User: What is the target here, and what are the starting sequences?

Model: The target is the nucleoid-associated protein Mmar10_0436, possibly just one domain of it. Proteins of this class bind bacterial DNA and help to organise it.

Target sequence: MKDLMGLMKQAQAMQQKMTEAQARLAETEVTGEAGAGLVRVVLTAKGDMVSIHVDKSLMDPDEPEILEDLLKAAHADARRKGEEAQQDIMKDAAGGLQLPPGMQMPF

Starting binder sequence: MRRRIRRLERFLMELLEEIRKFRESGKIDADELAQLILALLLAKFFFLQVPERADRRMRRRFERMLRRAERKIEELIERYARSR

Folding the sequences together gives this model.
Amino acid sequence: MKDLMGLMKQAQAMQQKMTEAQARLAETEVTGEAGAGLVRVVLTAKGDMVSIHVDKSLMDPDEPEILEDLLKAAHADARRKGEEAQQDIMKDAAGGLQLPPGMQMPF
Amino acid sequence: MRRRIRRLERFLMELLEEIRKFRESGKIDADELAQLILALLLAKFFFLQVPERADRRMRRRFERMLRRAERKIEELIERYARSR
């Protein structure tokens, strides 16, 4: 029934899914916000920084701490959203996988 | 992060145990071997999502476990090919 060629095809298909999932993580962007949108941070799902937007109203040399706090908050929000996207991508890539009895999905 | 690392560790331990059971069973079931191969690929995929900043000692341990599982599965594949 299943022969070596069949096993190789299944492994190839999963490796293809892995490669595609890695590409999706690098291409998927998430936006974290703080201060009602005055600060926005964009990360990839892998966590790489793509861009930062800061509203001009926050550029006050006498009160830099407000901007700093909002940047931290926006980054944390982006990190959380990125982790959610990562988990979704991993679940999608593993969809339909049949594990041996006694194993649980790692997510 | 900690929860995901523990889940990966459990998954790798389960995989190594299932490989051992398969090897000891003496049976060459293609469906079970395919399941082991796919589980290995899933473990590798999940490991790639662990940040590099995570505990380096833990990451090296996982890498060793993955390489061990990979080698054992390669041996099973060769055995299956010869048994045909």

User: What does the site look like, and how does the starting binder sit on it?

Model: The site is mostly greasy. It combines helical target residues (Leu4, Leu7, Ala11, Met14, Met18, Met90) with a loop running from Leu97 to Phe107, rich in proline and methionine. Polar groups such as Lys2 and Gln86 lie among them. The binder is a minibinder of 84 residues that makes its contacts mainly through helices 1 and 2, with Tyr80 on helix 3 adding more. Structures and binding effects alike are computed, read from how a structure prediction model scores the interface; nothing is measured.

User: Trial 1 changes Arg84, in the loop at the binder's end, to Ser. Is this variant a stronger binder than the baseline?

Model: No, it is predicted to be about equivalent, so the baseline stays. Arg84 only grazes target Leu4, and Ser84 has no lasting contact. Binder Ala30 also loses Lys2, and Gln49 loses its packing on Gln86. Arg84 probably contributes little at this edge.

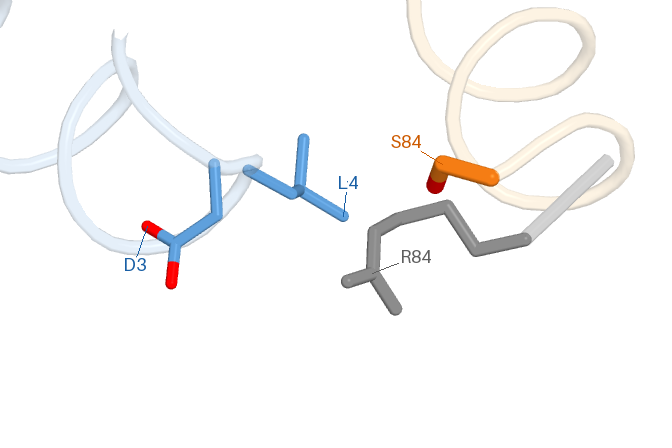
Close-up of Arg84 to Ser, with the old side chain gray, the new one orange, and target residues Asp3 and Leu4 blue. Dashes in these pictures mark polar contacts in a single prediction; some don't hold up in repeat predictions, and the text doesn't count them.

User: Trial 2 changes Phe46, on helix 2, to Gln. Should that be avoided?

Model: Not necessarily; the prediction is neutral, and the baseline stays. Phe46 packs against target Met90 and Pro106, while Gln46 keeps only Pro106. Binder Leu42 picks up Phe107, which may offset the loss of a greasy contact.

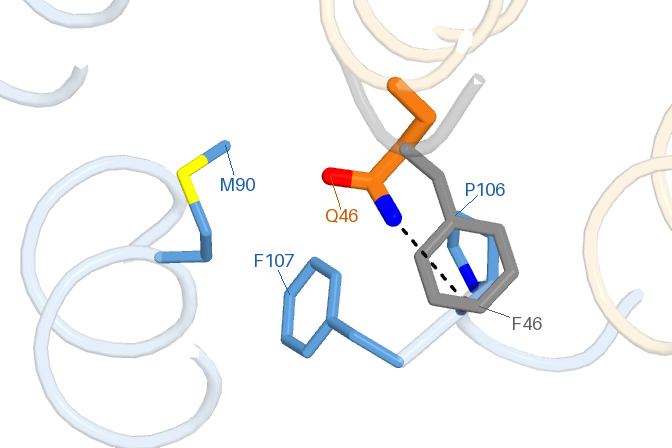
Close-up of Phe46 to Gln, with target residues Met90, Pro106 and Phe107.

User: Trial 3 combines Leu15 to Arg on helix 1 with Leu36 to Met, Leu41 to Phe and Phe46 to Ala on helix 2. How does this alter the way the binder recognises the target?

Model: Predicted recognition worsens greatly, and the baseline stays. Before the edits, Leu15 packs on target Met103, Leu41 on Ala11, Met14 and Gln15, and Phe46 on Met90 and Pro106, while Leu36 lightly meets Pro100. Afterwards the model cannot place the binder reliably, so the new contacts can't be read. A charged Arg15 beside greasy Met103 is one plausible problem, but four edits came together and none can be singled out.

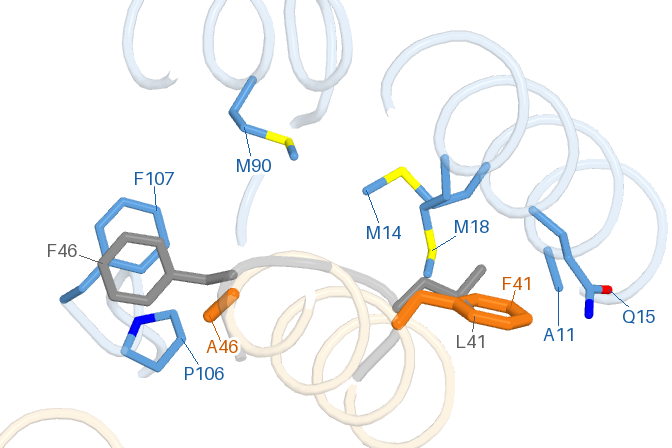
Close-up of Leu41 to Phe and Phe46 to Ala, with target residues Ala11, Met14, Gln15, Met18, Met90, Pro106 and Phe107.

User: Trial 4 changes Ala34, on helix 2, to Leu. What does it do to the strength of the complex?

Model: It strengthens it, by prediction, and becomes the new baseline. Ala34 is only lightly in touch with target Leu7 and Gln10; Leu34 packs firmly on both. Binder Leu41 loses Gln15 in exchange. The likely reason is that a larger greasy side chain covers more of Leu7.

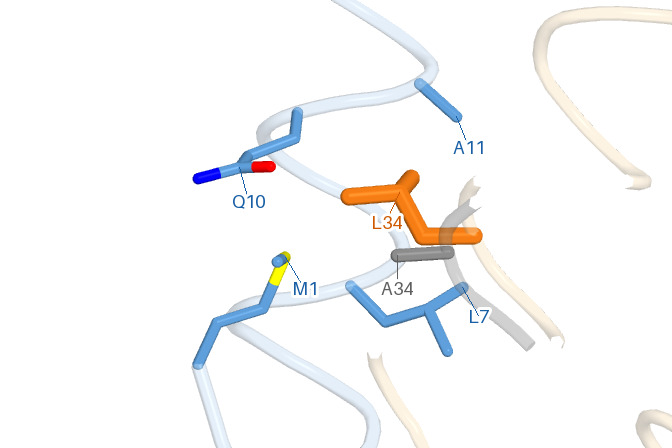
Close-up of Ala34 to Leu, with target residues Met1, Leu7, Gln10 and Ala11.

User: Trial 5 takes that baseline and changes Gln35 to Arg and Leu41 to Phe, both on helix 2. Is the pair likely to strengthen binding?

Model: No, it is predicted to weaken it badly, so the baseline stays. Gln35 packs on target Gln98 and Pro100; Arg35 keeps both and adds Leu99 and a hydrogen bond to Gln98. Leu41 packs on Ala11 and Met14, whereas Phe41 trades Met14 for Gln15. Binder Leu36 also gains Pro100. Phe41 may be too bulky for its spot, but the trial doesn't separate the two edits.

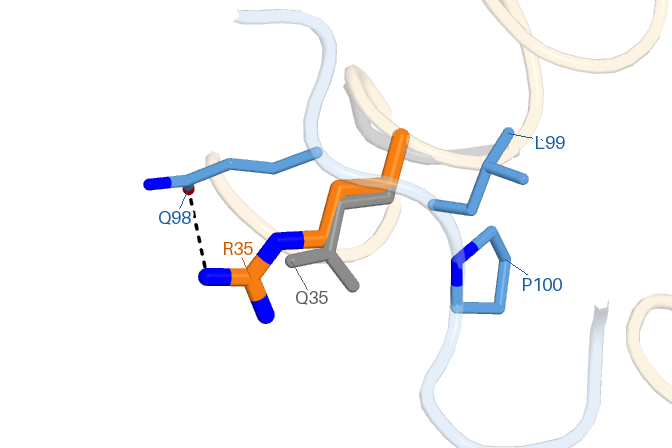
Close-up of Gln35 to Arg, with target residues Gln98, Leu99 and Pro100.

User: Trial 6 changes Leu15, on helix 1, to Val. Better binder, worse binder, or equivalent?

Model: Worse binder, according to the prediction, and the baseline stays. Val15 still packs on target Met103, as Leu15 does. Around it, though, binder Arg7 loses Pro106, Glu14 loses its hydrogen bond to the backbone of Gln104, and Ala39 loses Met103. The shorter side chain probably fills the space near Met103 less well.

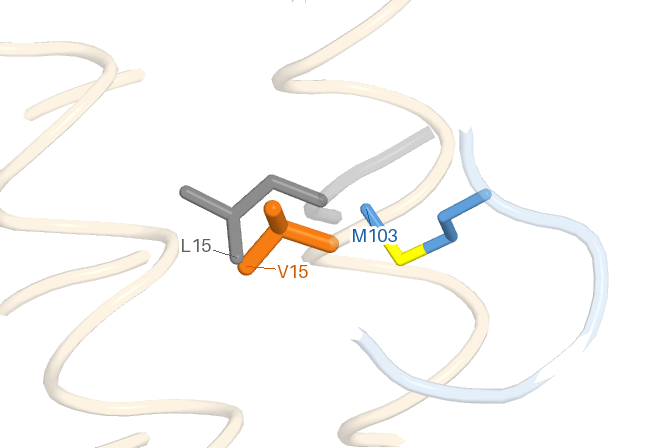
Close-up of Leu15 to Val, with target residue Met103.

User: Trial 7 changes Ile37 to Pro and Phe45 to Tyr, both on helix 2. Is this variant a stronger binder than the baseline?

Model: No, it is predicted to be far weaker, and the baseline stays. Ile37 has slight contact with target Met8 and Ala11, while Phe45 packs on Met18, Ala21, Gln22 and Met90. With the edits, the binder's placement is too uncertain to read contacts. Proline tends to break helices, so Pro37 is a natural suspect, though the trial can't isolate it from Tyr45.

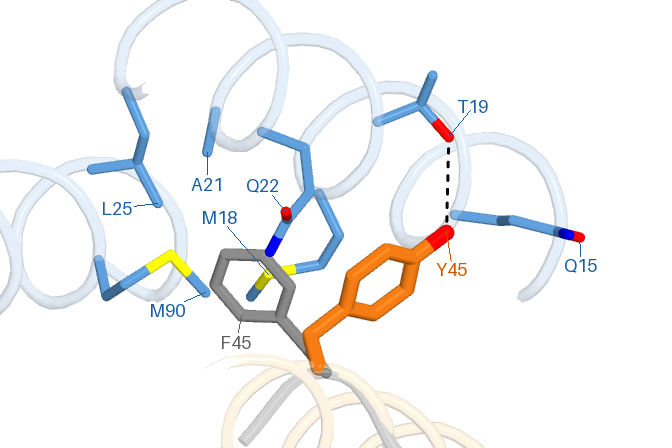
Close-up of Phe45 to Tyr, with target residues Gln15, Met18, Thr19, Ala21, Gln22, Leu25 and Met90.

User: Trial 8 changes Glu18, on helix 1, to Ala. Should that be avoided?

Model: Not necessarily; it is predicted to be neutral, and the baseline stays. Glu18 packs on target Pro100 and Met103, and Ala18 keeps only a faint contact with each. Binder Leu36 gains Pro100. Neither partner is charged, so losing the glutamate's charge probably costs little.

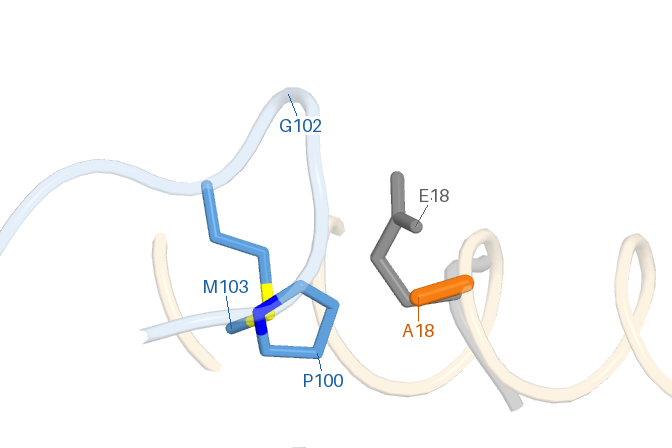
Close-up of Glu18 to Ala, with target residues Pro100, Gly102 and Met103.

User: Trial 9 changes Glu14, on helix 1, to Gln. How does it alter the way the binder recognises the target?

Model: Predicted recognition is essentially unchanged, and the baseline stays. Like Glu14, Gln14 packs on target Met103 and hydrogen-bonds to the backbone of Gln104. Binder Phe46 loses Phe107. The hydrogen bond apparently doesn't need a negative charge.

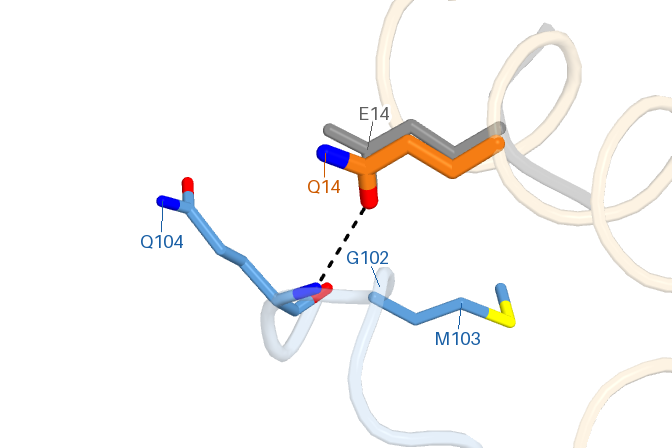
Close-up of Glu14 to Gln, with target residues Gly102, Met103 and Gln104.

User: Trial 10 changes Arg4, near the start of helix 1, to Gln. What does it do to the strength of the complex?

Model: Nothing notable is predicted, and the baseline stays. Arg4 hydrogen-bonds to target Gln86; Gln4 merely brushes it. Elsewhere, binder Asp31 forms a salt bridge with Lys2, which might compensate.

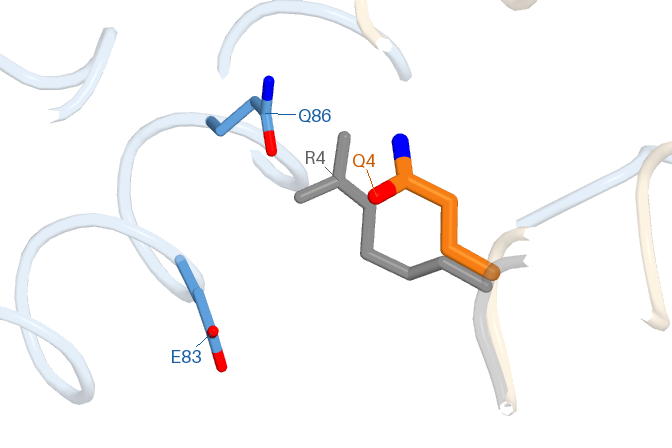
Close-up of Arg4 to Gln, with target residues Glu83 and Gln86.

User: Trial 11 changes the same Arg4 to Gly. Is that likely to strengthen binding?

Model: No, it is probably neutral by prediction, and the baseline stays. Gly4 has no side chain to reach the target, so the hydrogen bond to Gln86 disappears with nothing recorded in its place. That bond seems to add little here.

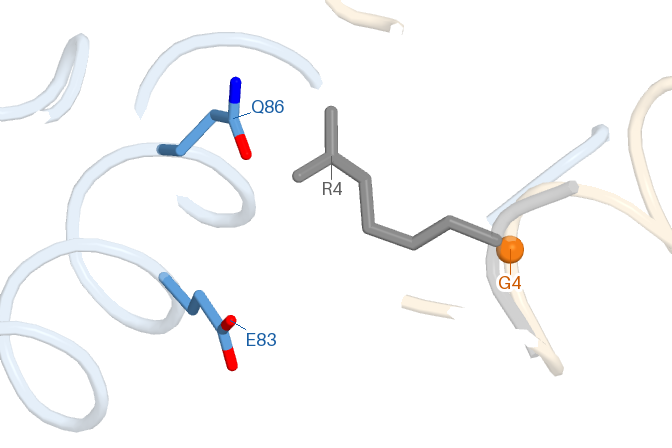
Close-up of Arg4 to Gly, with target residues Glu83 and Gln86.

User: Trial 12 changes Glu18 to Ile on helix 1 and Asp31 to Met on helix 2. Better binder, worse binder, or equivalent?

Model: Worse binder, as predicted, so the baseline stays. Ile18 packs on target Pro100 and Met103, just as Glu18 does. Asp31 has no stable contact, and Met31 gains only a slight one with Gln98. Meanwhile binder Glu14 loses its hydrogen bond to the backbone of Gln104, and Ala39 loses Met103. Those losses may matter, but which edit causes them is unclear.

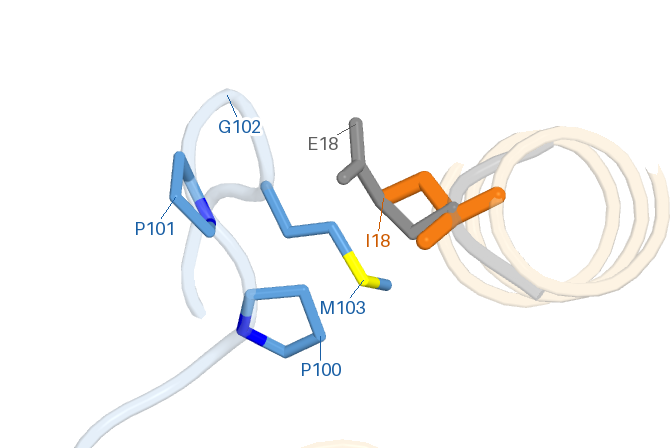
Close-up of Glu18 to Ile, with target residues Pro100, Pro101, Gly102 and Met103.

User: Trial 13 changes Tyr80, on helix 3, to Phe. Is this variant a stronger binder than the baseline?

Model: No, it is predicted to be equivalent, and the baseline stays. Tyr80 hydrogen-bonds to the backbone of target Lys2 and packs on Asp3 and Leu4. Phe80 lacks the hydroxyl and loses that bond, but keeps the packing and adds Leu7. The aromatic ring probably does most of the work.

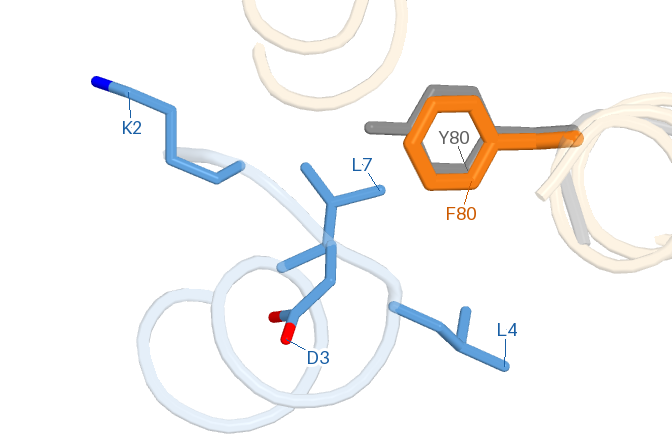
Close-up of Tyr80 to Phe, with target residues Lys2, Asp3, Leu4 and Leu7.

User: Trial 14 changes Leu41, on helix 2, to Ile. Should that be avoided?

Model: No, it is predicted to boost binding, and it becomes the new baseline. Leu41 packs on target Ala11 and Met14; Ile41 holds both and adds Gln15. Ile is as greasy as Leu but branches differently, which may suit this spot better.

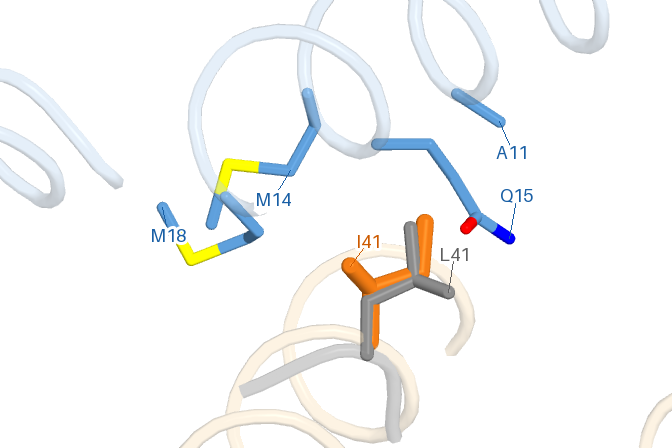
Close-up of Leu41 to Ile, with target residues Ala11, Met14, Gln15 and Met18.

User: Trial 15 tests Glu14 to Gln again, now on the baseline with Ile41. How does it alter the way the binder recognises the target?

Model: Predicted recognition is again about the same, and the baseline stays. Gln14 retains the packing on target Met103 and the hydrogen bond to the backbone of Gln104. Binder Ala30 loses Lys2. As before, a neutral side chain seems able to do this job.

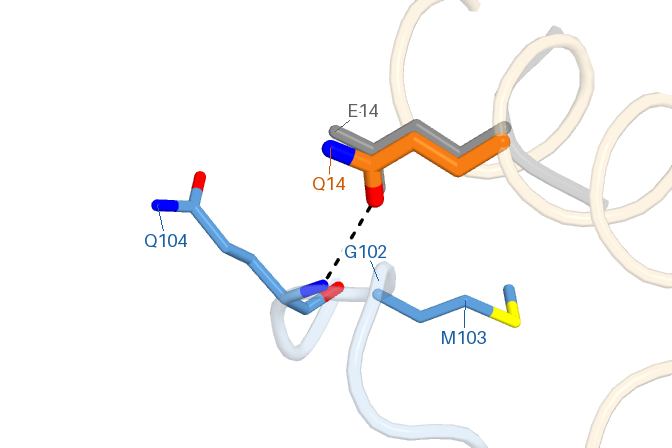
Close-up of Glu14 to Gln on the newer baseline, with target residues Gly102, Met103 and Gln104.

User: Trial 16 changes Leu48 to Ala on helix 2 and Tyr80 to His on helix 3. What does the pair do to the strength of the complex?

Model: It weakens it, by prediction, and the baseline stays. Leu48 has a marginal contact with target Gln22, which Ala48 loses. Tyr80 hydrogen-bonds to the backbone of Lys2 and packs on Leu4 and Leu7; His80 holds none of these. His is smaller and more polar than Tyr, a probable handicap beside two leucines, though the edits aren't separated.

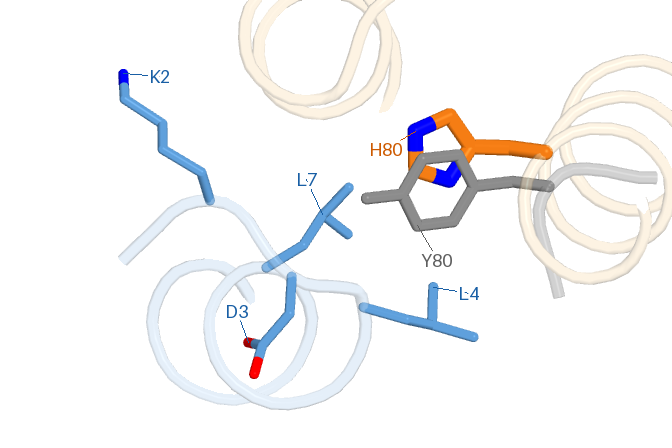
Close-up of Tyr80 to His, with target residues Lys2, Asp3, Leu4 and Leu7.

User: Trial 17 combines Met1 to Ser in the starting loop, Leu8 to Val and Glu18 to Ala on helix 1, and Leu42 to Phe on helix 2. Is the set likely to strengthen binding?

Model: Yes, likely, according to the prediction, and it becomes the new baseline. Leu42 packs on target Met14, Leu97 and Pro106; Phe42 keeps all three and adds Ala94 and Met105. Ala18 still packs on Pro100 and Met103, and binder Leu36 gains Pro100. Ser1 gives up a faint contact with Glu83, and position 8 touches nothing before or after. Binder Phe11 loses Gln104 and Tyr80 loses Leu7. The larger, greasy Phe42 is a plausible contributor, but the gain belongs to the set.

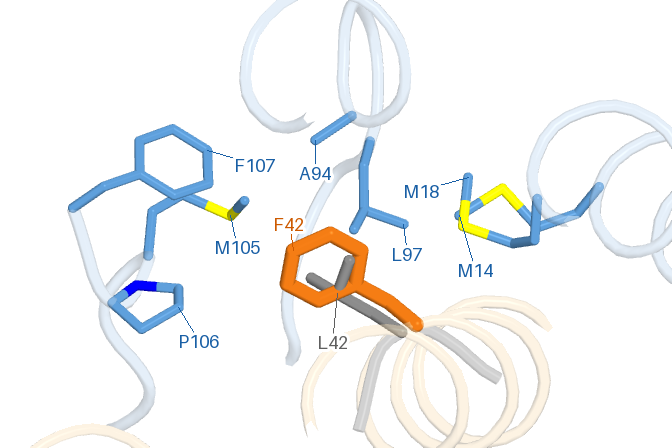
Close-up of Leu42 to Phe, with target residues Met14, Met18, Ala94, Leu97, Met105, Pro106 and Phe107.

User: Trial 18 changes Ile41, on helix 2, to Trp. Better binder, worse binder, or equivalent?

Model: Far worse binder, by prediction, so the baseline stays. Ile41 packs on target Ala11, Met14 and Gln15, but Trp41 keeps only Gln15. Its neighbour Phe42 shifts from Met14 towards Met18 and Met90, binder Gln35 gains Gln98, and Gln49 loses Met90. Trp is probably too large for this position.

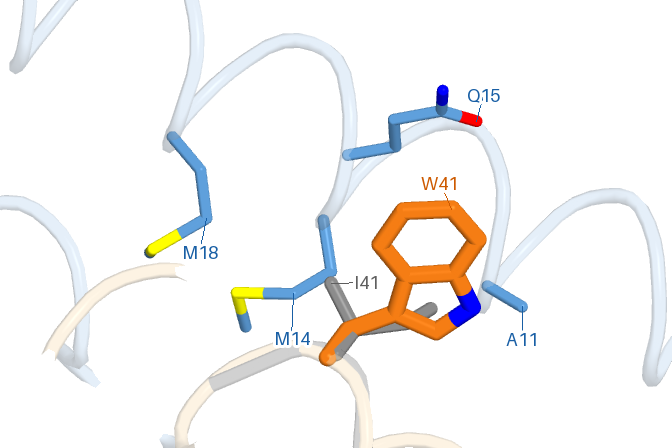
Close-up of Ile41 to Trp, with target residues Ala11, Met14, Gln15 and Met18.

User: Trial 19 changes Ala30 to Glu and Phe46 to Val, both on helix 2. Is this variant a stronger binder than the baseline?

Model: Yes, it is predicted to be stronger, and it becomes the new baseline. Glu30 packs on target Lys2, as Ala30 does, and Val46 keeps Met90 and Pro106. Binder Phe11 gains Gln104, Phe42 gains Met18 and Tyr80 gains Asp3, while Gln35 loses Leu99 and Gln49 loses its hydrogen bond to Gln86. Glu30's negative charge may suit positive Lys2, but the two edits can't be credited separately.

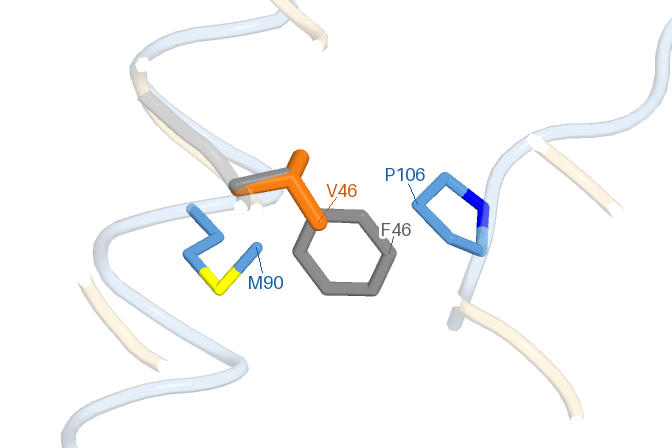
Close-up of Phe46 to Val, with target residues Met90 and Pro106.

User: Which design is the overall best?

Model: The one from trial 19, predicted to be far better than the start. It carries Ser1, Val8, Ala18, Glu30, Leu34, Ile41, Phe42 and Val46. Whether it really binds is unknown.

Final binder sequence: SRRRIRRVERFLMELLEAIRKFRESGKIDEDELLQLILALIFAKFVFLQVPERADRRMRRRFERMLRRAERKIEELIERYARSR

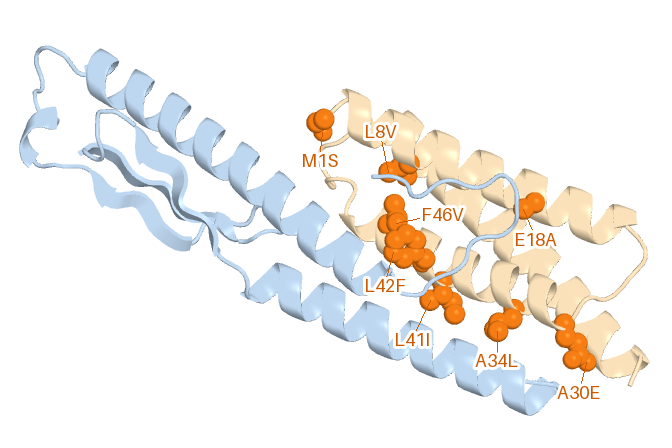
The whole final complex, with the target pale blue, the binder pale orange, and the side chains that differ from the start shown as orange spheres.

User: So what does this target want from a binder?

Model: The predictions favor a greasy helix 2 with closely matched side-chain sizes. Leu34 covers target Leu7 and Gln10 better than Ala does. Position 41, against Ala11 and Met14, prefers Ile to Leu; Trp fares far worse, and Phe appears only in combinations that do badly. Phe42 reaches from Met14 to Pro106 and Phe107, and Phe45 packs among Met18, Ala21 and Met90; both look worth keeping, though neither is tested alone. Position 46 is more forgiving: Gln is neutral, and Val sits in a successful pair.

On helix 1, position 15 favors Leu over the shorter Val against Met103. Position 14 needs a side chain that can hydrogen-bond to the backbone of Gln104, and Glu and Gln serve equally. Position 18 accepts Ala, while Ile appears only in a weaker pair. Position 4 tolerates even Gly.

At position 80, an aromatic ring such as Tyr or Phe suits Leu4; His looks doubtful, though it was tried only alongside Ala48. Glu30 near Lys2 is promising but unproven alone. The things to avoid are oversized rings at position 41, trimming Leu15 and, more tentatively, proline within helix 2 or a charge at position 15.